The binder covers a mostly helical surface of an HK97 gp10 family phage protein from Pedobacter. Helical segments from near the two ends of the target chain form this site, where leucine, valine, phenylalanine and methionine side chains lie among charged ones.

Target sequence: MITGLDKALSRLTTKFVRVENAILDGITSVGEAIKADASSYASAIGFFDNDGNWVELNGAIKGGATNKGQGYRIWVDAGKMGAYVEFGTGEYASGTLAAYNQEWRELARQFYVNGKGRLPARPYMYPAWVKNTTGLTDNLRKRMNNPY

The starting design is a three-helix minibinder of 73 residues: MTREEYKKAIRKFLKKNGDKFSNILRRLLNYIEELAGKPPLEESDEISEEELDKQVELVYNFLMKFGLEEEEE

A model of the two together, with the target as the first chain:
Amino acid sequence: MITGLDKALSRLTTKFVRVENAILDGITSVGEAIKADASSYASAIGFFDNDGNWVELNGAIKGGATNKGQGYRIWVDAGKMGAYVEFGTGEYASGTLAAYNQEWRELARQFYVNGKGRLPARPYMYPAWVKNTTGLTDNLRKRMNNPY
Amino acid sequence: MTREEYKKAIRKFLKKNGDKFSNILRRLLNYIEELAGKPPLEESDEISEEELDKQVELVYNFLMKFGLEEEEE
């Protein structure tokens, strides 16, 4: 029915907006879940900052929505210590990196210190990221199909 | 109406109303594309015929899923 089609097409604007809002909520929700899980996995880990103050790693994990909710950024305000805790140093880094995907292995190479470190890896970001992004496409499609 | 007839009508509708719809439709397409590892399209550019074809397909899927509120008969 052509008259009915024109009405239906004109009303789709509300549906587009509602679906976009559901997507943005999904992106933010996944980002907050990564941040929360990373903080939990980093529990009881600390280090001294450049000023000599004790900093708990989970308090240095920051995050927030970006681009009006179209993205989410997570970072660790701990200089290189965030990476050293995640990947380990020396021989410990080699064992841990085998479990990471290619993108994270490339990221870790920026922080790899050859040979002498003795810090065992205590992954906190990678497992939080894997847990919360597994099935993300299906999750967002679900939200697109049921935006209410 | 056939799928092709719906898509032809949707294409005409989007060409008449393109500025109003194209930005949100591009953003919706970009969410799907970024999950597949592709860079997002910029909002301000004119729409290529290839992008318009993707927008028509997206609107068709929305229409079949959500759009027919009541059929008058």
């Amino acid at each position: 029915m052509i008259t009915g089609l024109d009405k239906a097409l004109s009303r789709l604007t509300t549906k587009f907006v509602r679906v976009e809002n559901a997507i943005l909520d999904g992106i933010t929700s996944v980002g907050e879940a990564i941040k929360a899980d990373a903080s939990s996995y980093a529990s009881a880990i600390g280090f001294f900052d450049n000023d000599g103050n004790w900093v708990e790693l989970n308090g240095a994990i920051k995050g927030g929505a970006t681009n009006k909710g179209q993205g989410y950024r997570i970072w660790v305000d701990a200089g290189k210590m965030g990476a050293y805790v995640e990947f380990g140093t020396g021989e410990y880094a080699s064992g841990t990196l085998a479990a990471y995907n290619q993108e994270w292995r490339e990221l870790a190479r920026q922080f790899y210190v050859n040979g002498k470190g003795r810090l065992p890896a205590r992954p906190y970001m990678y497992p939080a990221w894997v847990k919360n992004t597994t099935g993300l496409t299906d999750n967002l499609r679900k939200r697109m199909n049921n935006p209410y | 109406m056939t799928r092709e007839e719906y898509k032809k009508a949707i294409r005409k509708f989007l060409k008449k109303n393109g500025d109003k719809f194209s930005n949100i439709l591009r953003r919706l397409l970009n969410y799907i594309e970024e999950l597949a590892g592709k860079p997002p399209l910029e909002e301000s550019d004119e729409i290529s015929e290839e992008e318009l074809d993707k927008q028509v397909e997206l609107v068709y899927n929305f229409l079949m899923k959500f759009g027919l509120e009541e059929e008058e008969e």

Its first helix meets target Leu5 and Leu9, its second runs past target Phe16 and Glu20 to Met144, and its third reaches target Leu5, Lys15, Phe16 and Asn145. All structures and binding effects here are computed predictions, and none of the binders has been made or assayed. Each variant carries edits to the working design, the best binder so far, and is compared with it.

The first variant is Phe21Glu/Lys65Ser/Glu72Leu. In the starting binder, Phe21 of helix 2 rests on target Thr13 and Phe16, Lys65 of helix 3 meets target Asn145, and loop residue Glu72 has no lasting contact. Predicted affinity falls sharply, and no reliable pose emerges. Placing a carboxylate against an aromatic ring is a plausible cost, although that edit is not isolated.

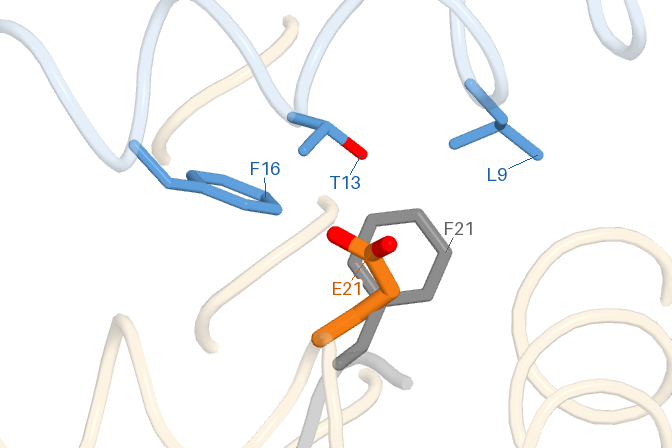
Phe21Glu, overlaid on the earlier pose, with the old side chain gray, the new one orange and target Leu9, Thr13 and Phe16 blue. The close-ups each come from a single predicted structure, whose polar contacts are dashed; the text counts only contacts that most of the models share.

Ile10Glu/Tyr31Phe/Glu73Asp alters a helix 1 contact with target Leu9, a helix 2 tyrosine and the free terminal residue. Binder Tyr31 hydrogen-bonds to target Glu20 and lies against target Ile23 and Gln70. The variant is a much poorer predicted binder and cannot be placed with confidence. Either the missing hydroxyl or the new charge beside a leucine could be responsible.

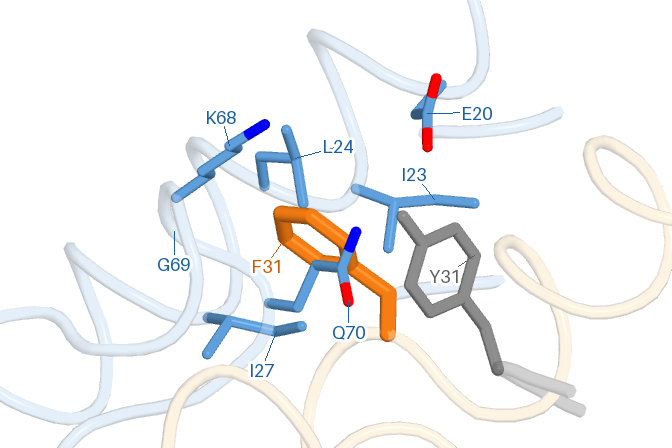
Tyr31Phe, overlaid on the earlier pose, near target Glu20, Ile23 and Gln70.

In Phe62Glu/Glu69Ile, the helix 3 ring that covers target Phe16 and Val19 becomes an acid, and an unengaged loop residue becomes hydrophobic. Predicted binding is weaker. The binding mode is uncertain, so no contacts are available to explain the loss.

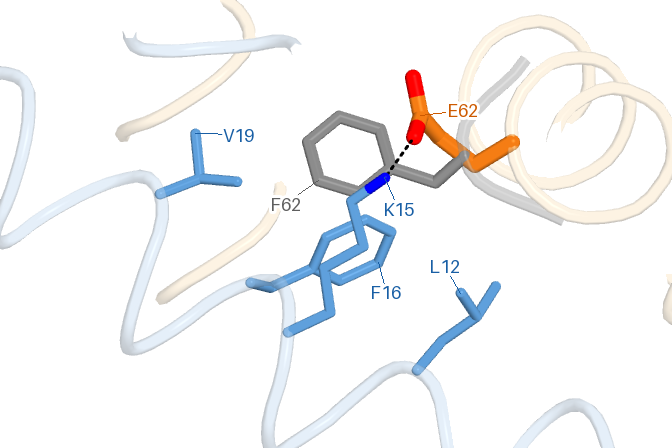
Phe62Glu among target Leu12, Lys15, Phe16 and Val19.

Phe62Ile/Phe66Leu/Glu71Ser replaces the same ring along with binder Phe66, which touches target Lys15, Asn145 and Pro147; loop residue Glu71 has no regular partner. This variant scores below the working design and lacks a dependable pose. Both helix positions stay hydrophobic, which suggests that size or shape matters at one or both.

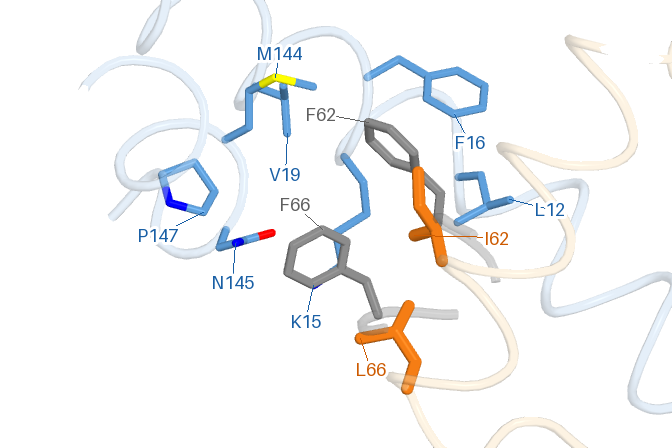
Phe62Ile/Phe66Leu, superimposed on the earlier pose, with target Lys15, Phe16, Val19 and Pro147.

Tyr31Glu/Leu63Phe/Glu72Arg changes the tyrosine bonded to target Glu20, a helix 3 leucine lying on target Leu5, and a free loop residue. Predicted binding is far weaker, with no well-defined complex. Repulsion between binder Glu31 and target Glu20 is a likely contributor, though the bulkier residue at 63 may also count.

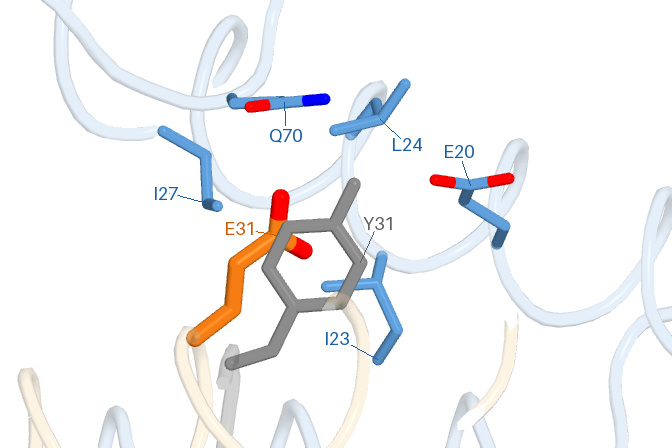
Tyr31Glu beside target Glu20, Ile23 and Gln70.

Ile24Arg/Phe62Tyr/Phe66Ser edits both helix 3 phenylalanines and Ile24 of helix 2, which sits on target Phe16 and Val17. The variant scores far below the working design, and its placement is unresolved. Three hydrophobic contacts become more polar together, probably leaving the target's nonpolar surface less well covered.

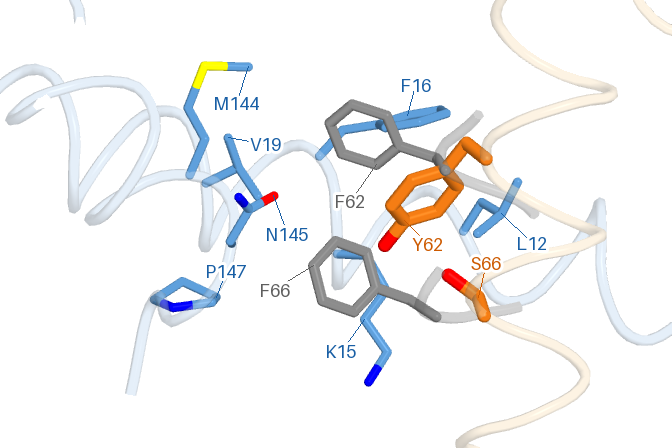
Phe62Tyr/Phe66Ser, laid over the earlier pose, with target Lys15, Phe16, Val19 and Asn145.

Phe21Asp/Leu25Val acts on successive turns of helix 2, where both original residues touch target Phe16. Predicted affinity drops steeply, and the model settles on no pose. As with the earlier glutamate, an acid at binder position 21 may be costly to bury, but this pair does not separate its effect from the valine's.

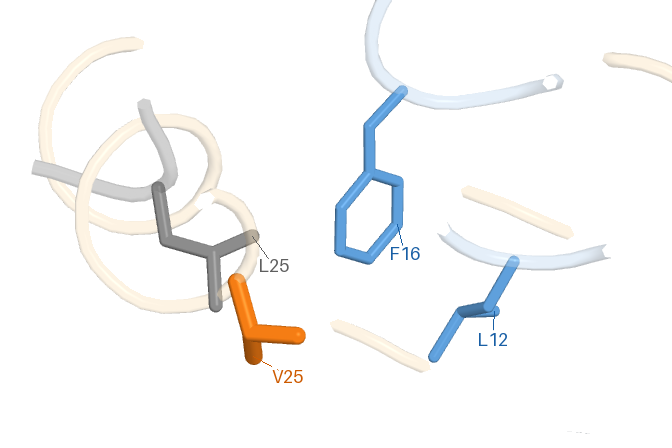
Leu25Val next to target Leu12 and Phe16.

With Leu25Trp/Leu28Glu, two helix 2 leucines on target Phe16 are exchanged; Leu28 also touches target Glu20. The result is a much poorer predicted binder of uncertain orientation. Tryptophan may crowd the interface, and the new acid may be repelled by target Glu20.

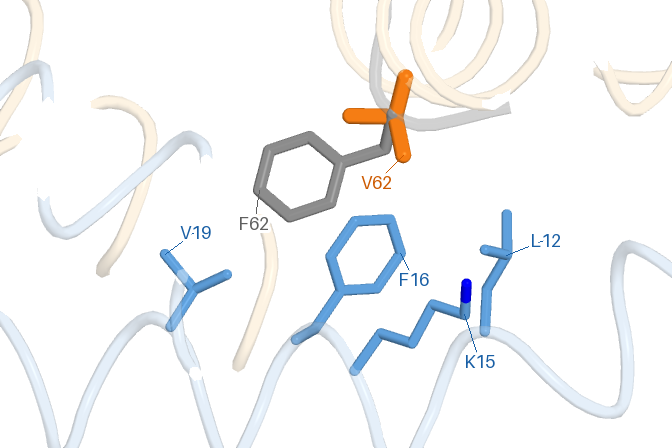
Phe62Val with target Leu12, Lys15, Phe16 and Val19.

I need to restore the order here: the eighth variant is Phe62Val/Glu69Tyr, and Leu25Trp/Leu28Glu is the ninth. Phe62Val/Glu69Tyr shrinks the side chain over target Phe16 and Val19 and adds a ring to the unengaged loop. Predicted binding weakens greatly, with no trustworthy pose. Valine's short reach and low helix propensity could both contribute.

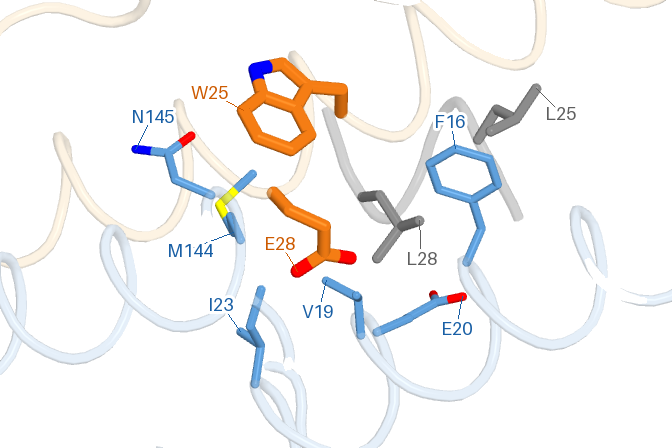
Leu25Trp/Leu28Glu near target Phe16, Val19, Glu20 and Met144.

Phe21Asn/Tyr31Leu removes two rings from helix 2, one on target Thr13 and Phe16, the other on target Glu20, Ile23 and Gln70. Predicted affinity falls, and the complex is poorly defined. Neither edit adds charge, so lost ring packing or the lost hydrogen bond is the more plausible cause.

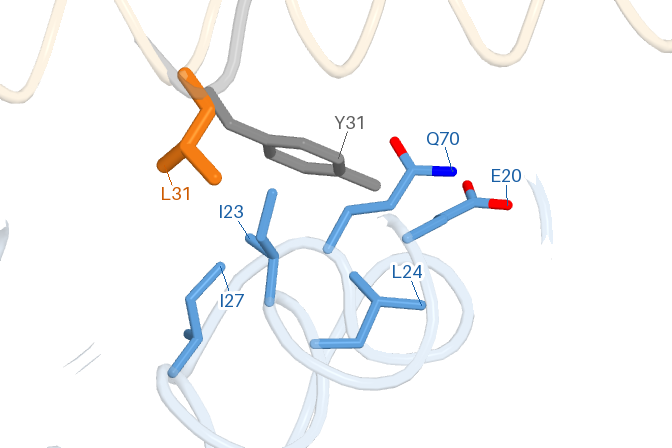
Tyr31Leu facing target Glu20, Ile23 and Gln70.

Leu28Met/Ala36Asp/Phe62Glu spans helices 2 and 3. Beforehand, binder Leu28 touches target Phe16 and Glu20, Ala36 has no stable contact, and Phe62 covers target Phe16 and Val19. Predicted affinity rises, and all three edits enter the working design. In a shifted pose, Met28 lies on target Phe16 and Val19, Asp36 forms a salt bridge with target Arg141, and Glu62 pairs with target Lys15 while resting on target Leu12 and Phe16. Binder Phe13 and Phe21 take over target Leu5 and Leu9 from binder Tyr6 and Ile10, and binder Lys20 pairs with target Asp6. Matching acids to the target's basic residues probably helps. Since Phe62Glu also appeared in a weaker variant, its value may depend on the accompanying edits.

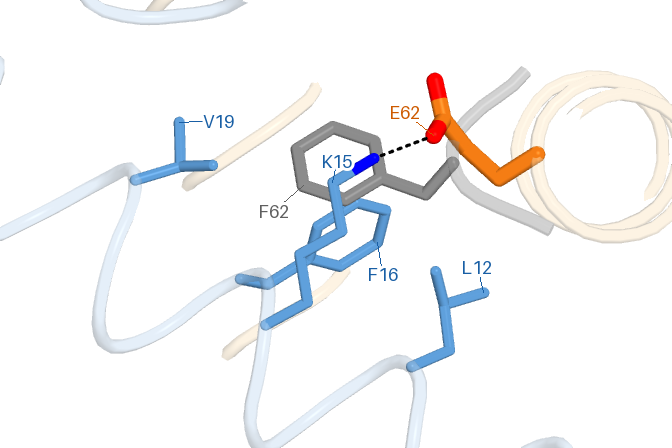
Phe62Glu with target Leu12, Lys15, Phe16 and Val19.

Phe21Tyr/Arg27His/Leu68Ile changes the ring now on target Leu9 and Thr13, the helix 2 arginine salt-bridged to target Glu20, and a loop leucine that grazes target Ala8. The variant scores below the working design and has no reliable pose. Histidine, shorter and mostly neutral, is unlikely to keep the salt bridge, and the added hydroxyl at 21 may also fit poorly.

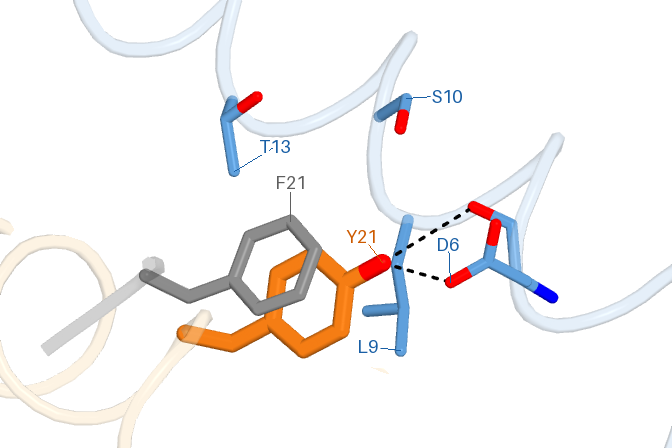
Phe21Tyr beside target Asp6, Leu9, Ser10 and Thr13.

Leu25Val/Glu69Ile shortens a helix 2 side chain on target Phe16 and replaces a loop acid that has no steady partner. Predicted binding is stronger, and both edits are carried forward. Val25 keeps its contact, and Ile69 brushes target Leu5 and Ala8. Binder Tyr6 and Ile24 regain target Leu5 and Val17, while binder Lys20 trades its salt bridge for contact with target Thr13. These small rearrangements do not clearly explain the gain. Each edit appeared earlier in a weaker variant, which points toward the partner edits or the earlier background as the problem there.

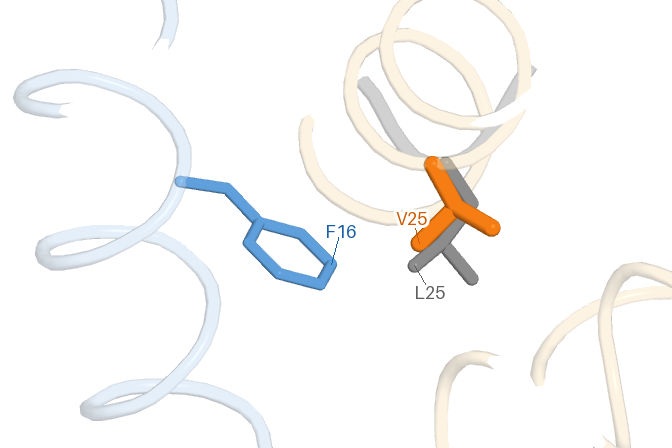
Leu25Val against target Phe16.

Asp36Gly/Leu63Gln/Phe66Tyr alters the acid paired with target Arg141, the leucine now among target Ala8, Leu9 and Leu12, and the ring on target Lys15. Predicted affinity falls a long way, leaving no clear pose. Glycine cannot make the salt bridge and glutamine brings an amide into a nonpolar patch, so either could account for the drop.

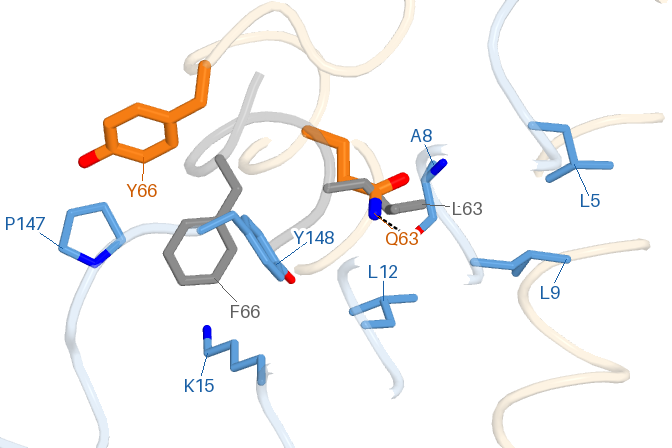
Leu63Gln/Phe66Tyr with target Ala8, Leu9, Leu12 and Lys15.

Ile32Phe/Val59Met enlarges a helix 2 residue on target Met144 and a helix 3 residue on target Leu12. This is a poorer predicted binder. Both new side chains keep those partners, but binder Phe13 and Phe21 lose target Leu5 and Leu9. The extra bulk may displace the binder enough to outweigh a new hydrogen bond from its Lys65 to target Asn145.

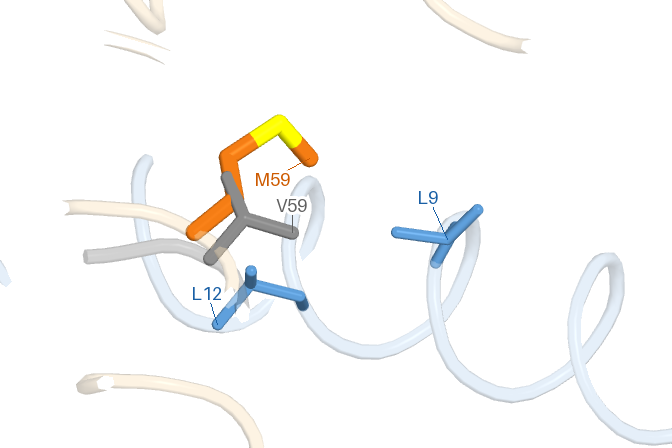
Val59Met near target Leu9 and Leu12.

In Phe13Leu/Ile24Lys, the original helix 1 ring contacts target Leu5, Asp6 and Leu9, and the isoleucine contacts target Phe16, Val17 and Glu20. Predicted binding weakens. Leu13 retains only the two leucines, Lys24 meets target Thr13 instead of its former partners, and binder Val25 leaves target Phe16. Thinner coverage of that ring is a likely reason, and the lysine gains no salt bridge to compensate.

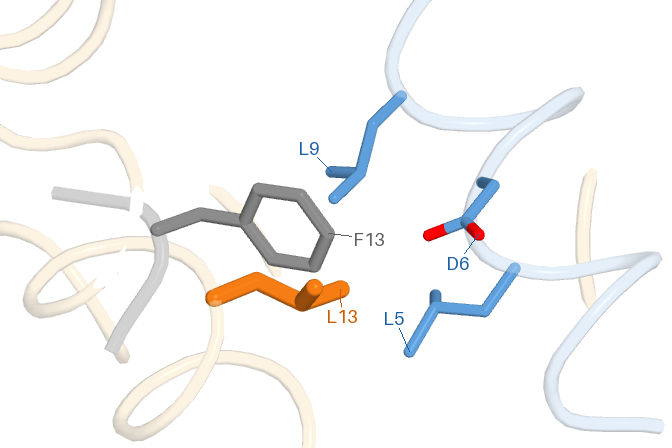
Phe13Leu alongside target Leu5, Asp6 and Leu9.

Ala9Val/Leu63Asp edits a helix 1 alanine that just reaches target Leu5 and the leucine set against target Ala8, Leu9 and Leu12. The variant scores far below the working design and cannot be positioned reliably. Together with the glutamine variant, this suggests that binder position 63 needs a nonpolar side chain, though neither isolates it.

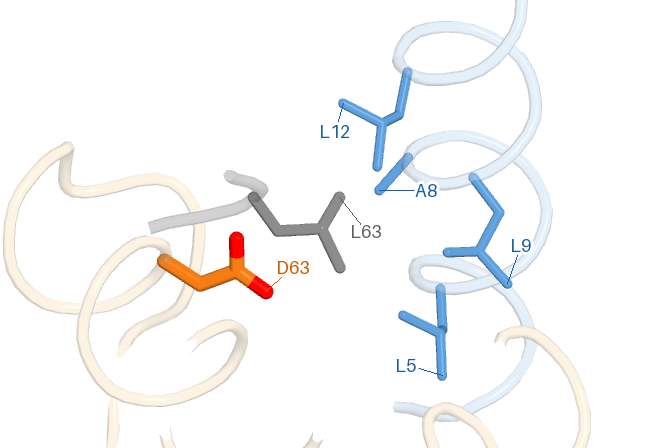
Leu63Asp, overlaid on the earlier pose, among target Leu5, Ala8, Leu9 and Leu12.

Arg27Asn/Met28Tyr/Ile32Leu changes the helix 2 residues that respectively pair with target Glu20, cover target Phe16, Val19 and Glu20, and touch target Met144. Predicted affinity falls sharply. Asn27 hardly reaches target Glu20, and Tyr28 keeps target Phe16 and Val19 but exchanges Glu20 for Met144, which binder Leu32 still touches. Binder Phe13 also loses target Leu5 and Asp6. The looser hold on target Glu20 is a plausible cause.

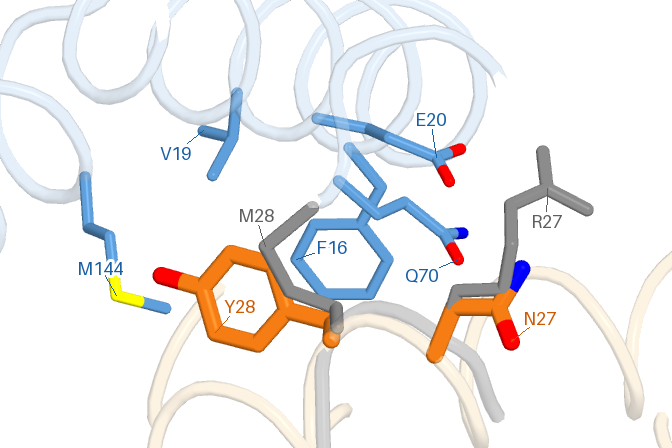
Arg27Asn/Met28Tyr with target Phe16, Val19, Glu20 and Met144.

Ile24Met/Tyr31Arg/Ile32Thr replaces the isoleucine over target Phe16, Val17 and Glu20, the tyrosine now hydrogen-bonded to target Glu20 and Gln70, and the isoleucine on target Met144. Predicted binding is much weaker. Met24 lies on target Thr13, Phe16 and Val17, Arg31 leans on target Ile23 and Met144 without either hydrogen bond, and Thr32 only skims target Met144. The lost bonds and reduced packing probably both matter; despite its charge, arginine does not pair with target Glu20.

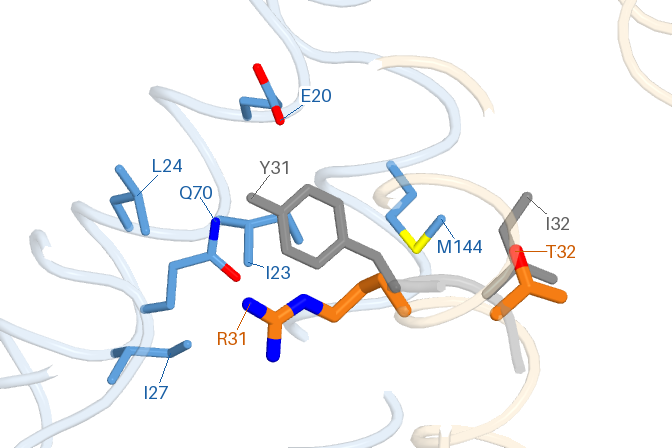
Tyr31Arg/Ile32Thr near target Glu20, Ile23, Gln70 and Met144.

The best design overall carries Leu25Val/Leu28Met/Ala36Asp/Phe62Glu/Glu69Ile. It is a far better predicted binder than the starting design, and its interface is modelled with moderate confidence.

Final sequence: MTREEYKKAIRKFLKKNGDKFSNIVRRMLNYIEELDGKPPLEESDEISEEELDKQVELVYNELMKFGLIEEEE

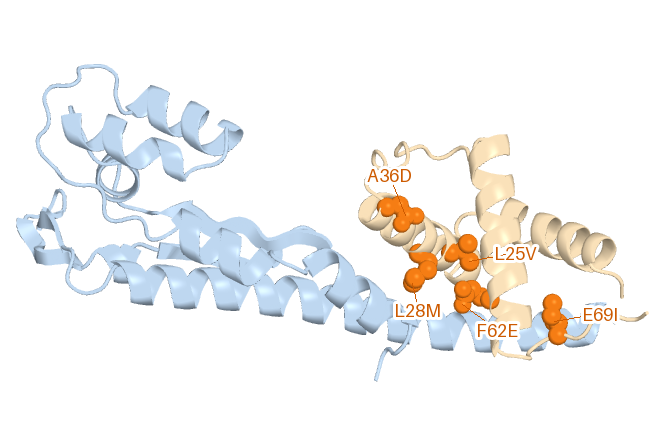
The whole final complex, with the target pale blue, the binder pale orange and side chains that differ from the start as orange spheres.

The predictions favor a binder that covers the target's Leu5, Leu9, Leu12, Phe16 and Val19 with hydrophobic side chains: rings at binder positions 13 and 21, and moderately sized nonpolar residues at 24, 25, 28, 59 and 63. Binder Ile32 and Leu35 extend this cover to target Met144, and binder Phe66 lies along target Lys15. Around that core, they favor binder Arg27 and Tyr31 engaging target Glu20, and an acid at 36 facing target Arg141. Glutamate at 62 is favored only in company with Met28 and Asp36, and in the final model it contacts target Leu12 and Phe16 without its earlier salt bridge.

Because the edits come in groups, these preferences are inferences. The predictions argue against polar or charged residues at binder positions 21, 24 and 63, acids at 28 or 31 beside target Glu20, replacement of Arg27 or Tyr31, and added bulk at 32 and 59 together.